The target is a nucleotidyltransferase domain-containing protein from Archaea.

Target sequence: MKNYFELLEENKKFFERAFETAEEIATKAGKIFKNCKVYIVGSFAKKTYVLSSDLDILIISNEIPEKMDFEWYYKIVKYLTDDHRVNIHLLNEKRFKKCKKMYSPLIKIK

Starting minibinder sequence: QNLLDEELQKIFKKLLKLFQQKANDFEDEDDKSIFKFFEIARRFRREIYFLERRIEEVEQQQQ

In silico complex, binder last:
């Protein structure tokens, strides 16, 4: 059982590894989706995150359906990462164009 | 037969259905609905993660 200070140190290391984590996810995403784009988004990209925040990763590919089944989504994300603190956003280009301002700023990974 | 594995599958299916229904409630509203889909999905993955951790702890304590 972890105490409060051990949890804080783990959270710090989590964000210290953010780019490494995103790159690993980008590599796996490339095996699933042709010509995908991968970004870090959300509070990490805005530099407003706290240690309890998620790391938000956006993956864009035209192979991603407009309407998404949760079971399909869950299987994809489980392949991409084991970490429940990594939040994966899957969009096709059409959806991304509509939502781009809501996801800005974008840190390009792939 | 591993009852914990069967219990986990039942709970997973129930949570999947409930969270899918929540996501469907926001499906056709606006551009913000996609944000809510991924927020709901994050809550689902978090619930499953902590459930799996508790089952593992119980199994280790019984060894």
């Amino acid at each position: 059982m972890k105490n409060y200070f051990e949890l804080l140190e783990e959270n710090k290391k989590f964000f210290e590894r953010a780019f490494e984590t995103a790159e690993e996810i980008a590599t796996k995403a490339g095996k699933i989706f042709k010509n995908c784009k991968v970004y870090i988004v959300g509070s990490f990209a805005k530099k407003t995150y706290v240690l309890s925040s998620d790391l938000d990763i956006l993956i864009i590919s035209n192979e991603i359906p407009e309407k998404m089944d949760f079971e399909w989504y869950y299987k994809i994300v489980k392949y991409l990462t084991d970490d429940h603190r990594v939040n994966i956003h899957l969009l096709n280009e059409k959806r991304f164009k509509k939502c781009k301002k809501m996801y800005s700023p974008l840190i390009k990974i792939k | 037969q591993n009852l914990l594995d069967e219990e986990l599958q039942k709970i997973f299916k129930k949570l999947l259905k409930l969270f899918q229904q929540k996501a469907n409630d926001f499906e056709d509203e606006d551009d913000k609905s996609i944000f809510k889909f991924f927020e709901i999905a994050r809550r689902f993955r978090r619930e499953i993660y902590f459930l799996e951790r508790r089952i593992e702890e119980v199994e280790q304590q019984q060894q």

All structures and binding outcomes described here are computed, and none comes from experiment.

## Variant 1: F19N and R45Q

With F19N and R45Q, the binder is predicted to bind more weakly than the starting design, which remains the baseline. On its first helix, F19 packs against target F70. On its second, R45 lies against target Y74 and V77 and hydrogen-bonds to the backbone of D83 and V86. The variant cannot be placed reliably, so lost aromatic packing and shorter reach are both possible causes.

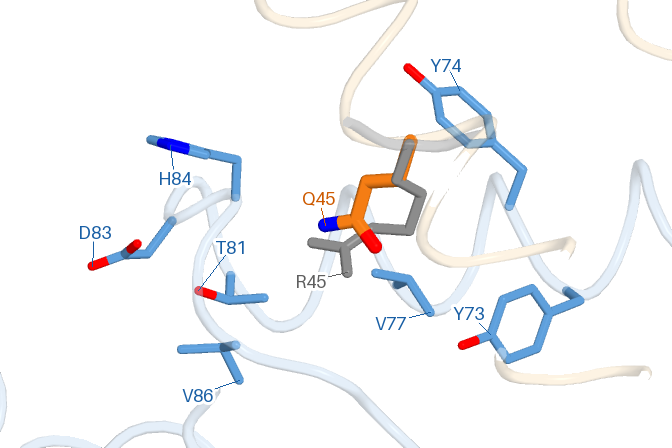
R45Q near target Y74, V77, D83 and V86, with the old side chain gray, the new one orange and target residues blue. These views use one predicted model apiece and draw its polar contacts as dashes; some don't hold up in repeat predictions, and the text doesn't count them.

## Variant 2: Q20Y and I34Y

The pair Q20Y and I34Y is inferior by the score and is dropped. In the baseline, Q20 on the first helix hydrogen-bonds to the backbone of target F70, while I34 on the second touches target L91. Either tyrosine might crowd its site, but the modelled pose is too uncertain to tell.

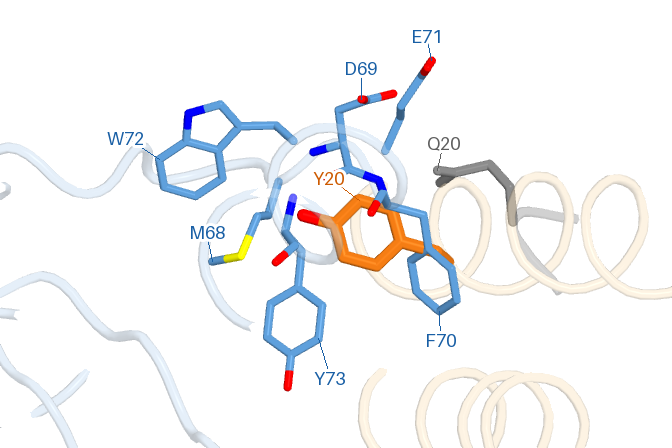
Q20Y, with the variant laid onto the earlier design's pose, beside target M68, D69 and F70.

## Variant 3: Q20H and I48M

Combining Q20H with I48M leaves predicted affinity about the same, and the baseline stands. H20 gives up the hydrogen bond and only grazes target D69 and F70. On the second helix, M48 skims target Y74 as isoleucine does. The bond from position 20 therefore seems dispensable, unless methionine compensates for it.

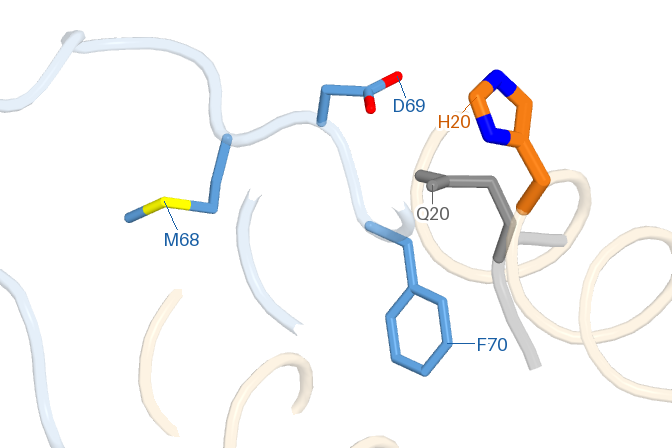
Q20H beside target M68, D69 and F70.

## Variant 4: F26V and R46K

F26V and R46K together are expected to enhance affinity, and this variant becomes the baseline. Position 26, on the first helix, makes no lasting target contact with either side chain. On the second helix, R46 merely brushes target H84, whereas K46 forms a salt bridge with target D54. That pairing plausibly explains the gain, although it is not tested alone and binder E27 loses its bridge to target K67.

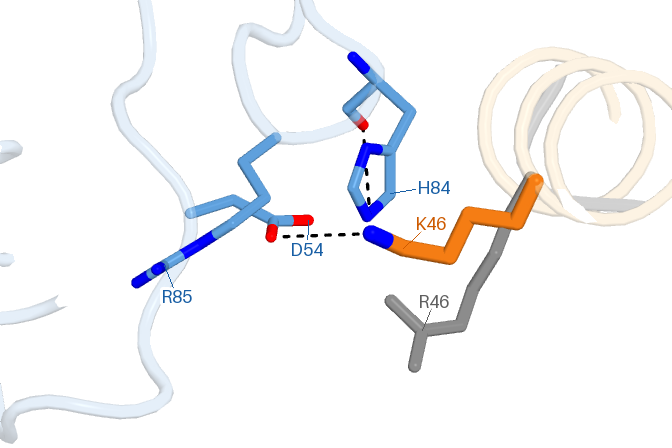
R46K near target D54, H84 and R85.

## Variant 5: R45Q and K46E

A predicted loss follows from R45Q and K46E, so neither is kept. Q45 lacks arginine's backbone hydrogen bonds and meets target Y73, V77, V86 and N87 only lightly. E46 loses the bridge to target D54 and finds no other partner. Removing two positive charges and adding a negative one probably suits the acidic loops around target D54 and D83 poorly.

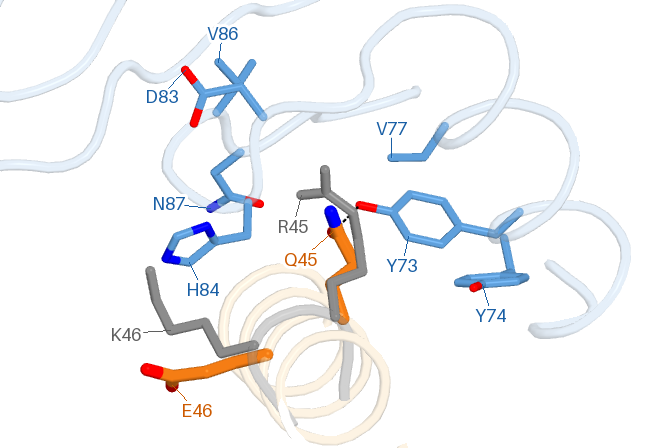
R45Q and K46E near target Y74, V77, D83 and V86.

## Variant 6: F19W and R45W

Introducing F19W and R45W is expected to reduce affinity, and the baseline is retained. W19 still rests on target F70. W45 keeps the packing on target Y74 and V77 and reaches K78, but no longer bonds to the backbone of D83 and V86. As with glutamine, the result suggests that arginine's hydrogen bonds matter, though W19 may also contribute.

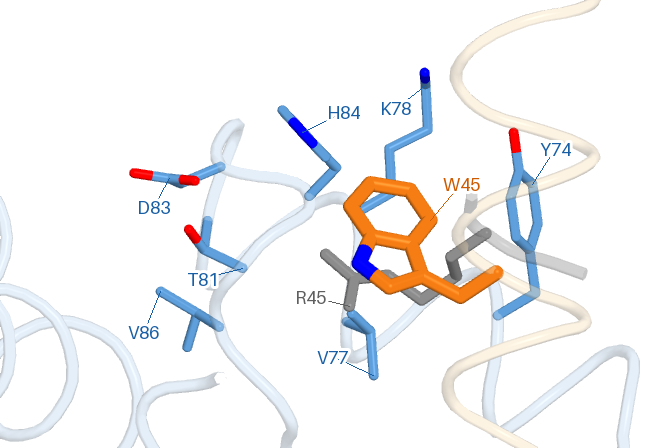
R45W among target Y74, V77, K78, D83 and V86.

## Variant 7: F37A and I48F

The variant carrying F37A and I48F is predicted to bind far more weakly and is discarded. F37, on the second helix, covers target M68, F70 and Y73, a hydrophobic patch that alanine is too small to span. Phenylalanine also adds bulk at position 48, near target Y74. No dependable pose emerges, leaving either explanation conjectural.

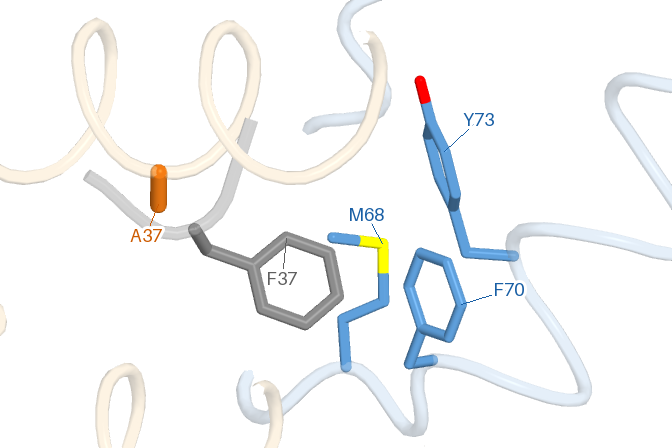
F37A beside target M68, F70 and Y73.

## Variant 8: F12R and A23L

Two first-helix replacements, F12R and A23L, are jointly superior by the score and enter the baseline. R12 exchanges phenylalanine's packing on target Y74 for a faint contact with E71. L23, like alanine, meets target F70, but offers more nonpolar surface. Binder Q20 gains a hydrogen bond to the backbone of target M68, while binder F37 leaves target F70. Better coverage of that ring by leucine is one possible reason for the gain.

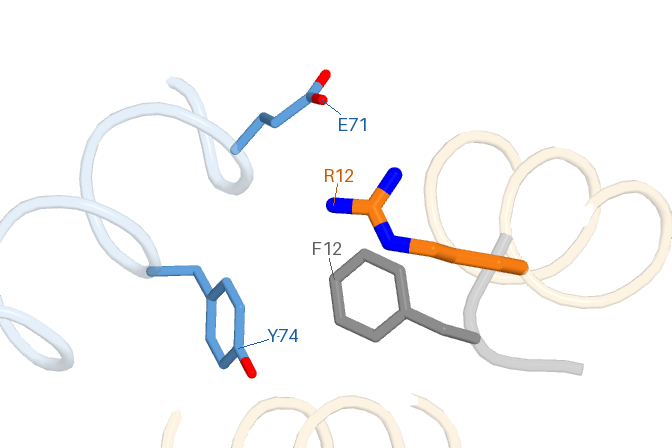
F12R near target E71 and Y74.

## Variant 9: A41D and F44Y

A41D and F44Y, both on the second helix, bring a large predicted loss and are not adopted. D41 keeps alanine's contact with target Y73 and adds a hydrogen bond, but Y44 loses phenylalanine's packing on target F70. Binder I34 and F38 also part from target L91. One new bond probably cannot repay the cost of placing a carboxylate among aromatic rings and disturbing their packing.

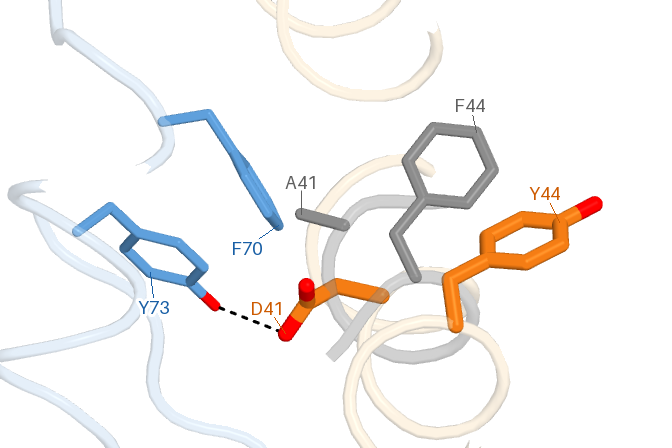
A41D and F44Y beside target F70 and Y73.

## Variant 10: E27R and F44L

With E27R and F44L, the design is far inferior by the score, leaving the baseline in place. R27, on the first helix, packs against target K67, which glutamate scarcely touches. L44 still meets target F70, while binder F37 loses target M68. Charge repulsion at position 27 or a smaller surface at 44 could be responsible, but the contacts hardly explain so large a drop.

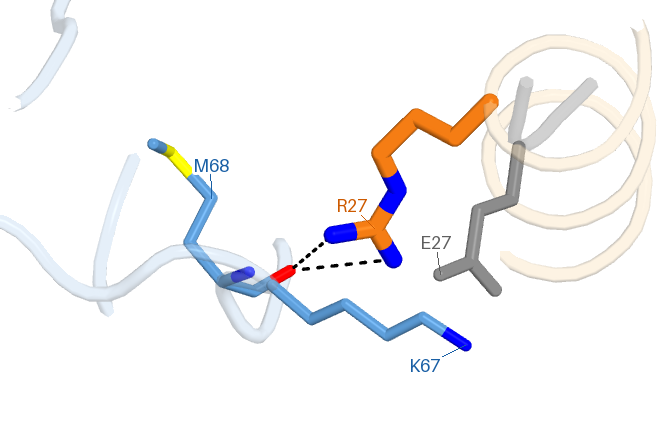
E27R near target K67 and M68.

## Variant 11: D31N and Y49M

D31N and Y49M yield a predicted gain and are carried forward. At one end of the second helix, D31 lies against target K98, C99 and M102. N31 keeps the K98 contact and hydrogen-bonds to its backbone, a role that suits an amide. Further along, flexible M49 settles against target Y74 and H84, which tyrosine only grazes. Either change could account for the improvement.

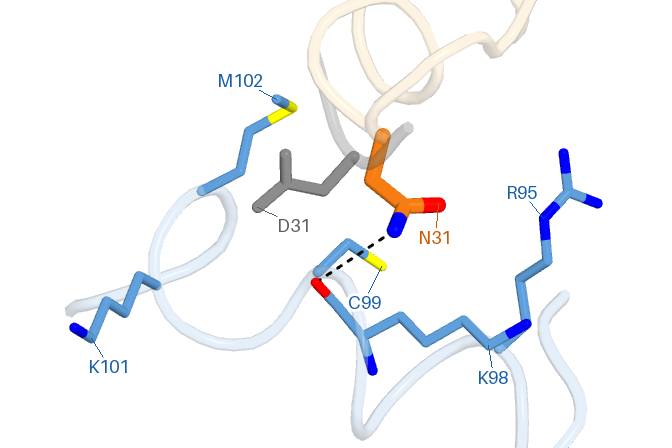
D31N near target K98, C99 and M102.

## Variant 12: Q20D and I34V

Q20D with I34V is expected to reduce affinity sharply, so the baseline holds. D20 loses the hydrogen bonds to the backbone of target M68 and F70 and remains against acidic D69. Since histidine is tolerated here, charge repulsion seems a likelier problem than the missing bonds alone. The shorter V34 keeps target L91 and C99 but trades Y103 for R95.

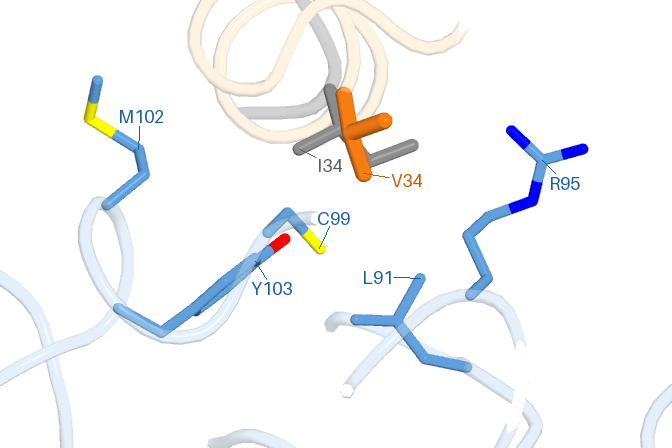
I34V among target L91, R95, C99 and Y103.

## Variant 13: F35V and F38M

After F35V and F38M, the binder is predicted to bind more weakly, and both second-helix phenylalanines stay. V35 retains target M102 and Y103 but no longer reaches G42, D56 or H89. M38 touches target M68 and H89, losing Y73, L90 and L91. Broad rings appear to cover the target's strands better than these smaller side chains.

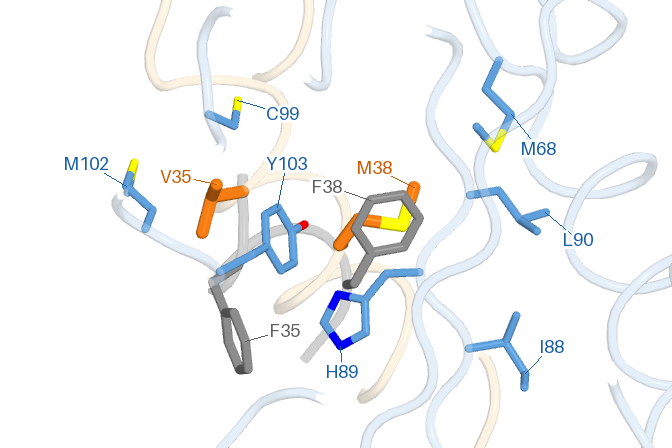
F35V and F38M near target M68, H89, M102 and Y103.

## Variant 14: R12A and I34V

R12A and I34V prove inferior by the score and are set aside. A12 loses arginine's marginal contact with target E71, while V34 keeps isoleucine's partners, target L91, C99 and Y103. The contacts explain little. Both variants containing V34 fare worse, hinting that isoleucine's extra carbon is useful, but neither isolates it.

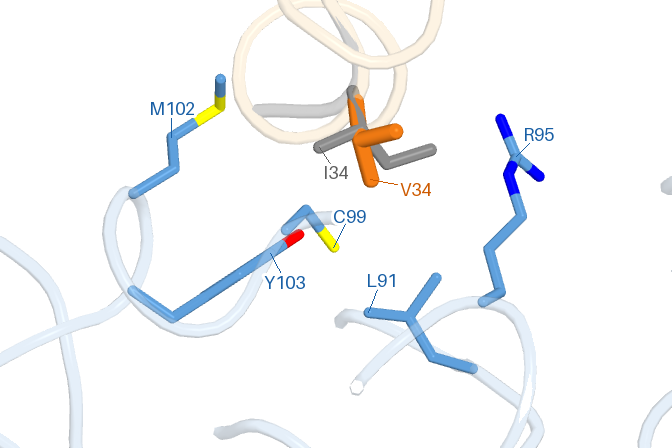
I34V beside target L91, C99 and Y103.

## Variant 15: K32S and E52D

The second-helix replacements K32S and E52D are predicted to make the design bind more tightly, and they join the baseline. S32, like lysine, only brushes target M102. D52 preserves glutamate's hydrogen bond to target Y74 but loses the packing there and a salt bridge to K78. These losses do not explain a gain. New packing elsewhere might, as binder R45 meets target Y73 and binder I48 meets target F70.

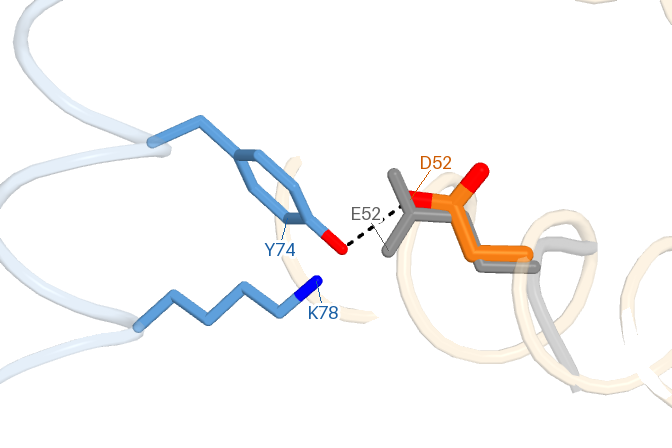
E52D near target Y74 and K78.

## Variant 16: E27A and I48M

E27A and I48M make no appreciable difference to predicted affinity and are not retained. A27 gives up the salt bridge that glutamate now forms with target R95. M48 packs on target F70 and Y74, as isoleucine does, and adds a backbone-mediated hydrogen bond with Y74. Either the changes offset each other or both positions tolerate them.

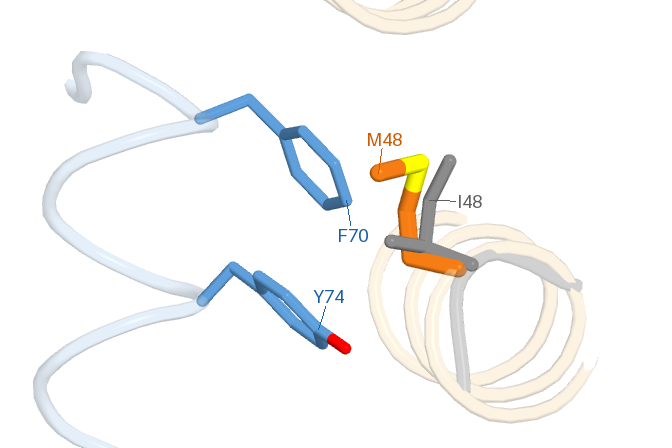
I48M beside target F70 and Y74.

## The final design and the target's preferences

The best design is variant 15, which carries F12R, A23L, F26V, D31N, K32S, R46K, Y49M and E52D. It is far superior to the start by the score, and its interface is modelled with confidence.

Final sequence: QNLLDEELQKIRKKLLKLFQQKLNDVEDEDNSSIFKFFEIARRFRKEIMFLDRRIEEVEQQQQ

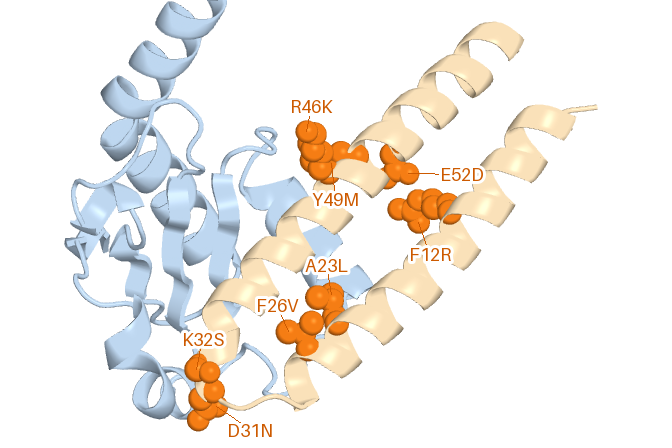
The whole final complex, with the target pale blue, the binder pale orange and side chains that differ from the start as orange spheres.

Because replacements come in pairs, preferences at single positions are inferences. The predictions favor hydrophobic coverage of two regions. Around target M68, F70, Y73 and Y74, this means phenylalanine at binder positions 19, 37 and 44, leucine at 23, alanine at 41, isoleucine or methionine at 48 and methionine at 49. Across target H89, L91 and Y103, it means isoleucine at 34 and phenylalanine at 35 and 38.

Near the target's acidic loops, the predictions favor positive side chains: binder R42 pairs with target D54, R45 bonds to the backbone of D83 and V86, and K46 lies close by. Glutamine or histidine serves at binder position 20, while N31 and D52 fit the edges of the interface. The predictions argue against acids at binder positions 20, 41 and 46, smaller side chains at 34, 35, 37 and 38, and any loss of arginine at 45.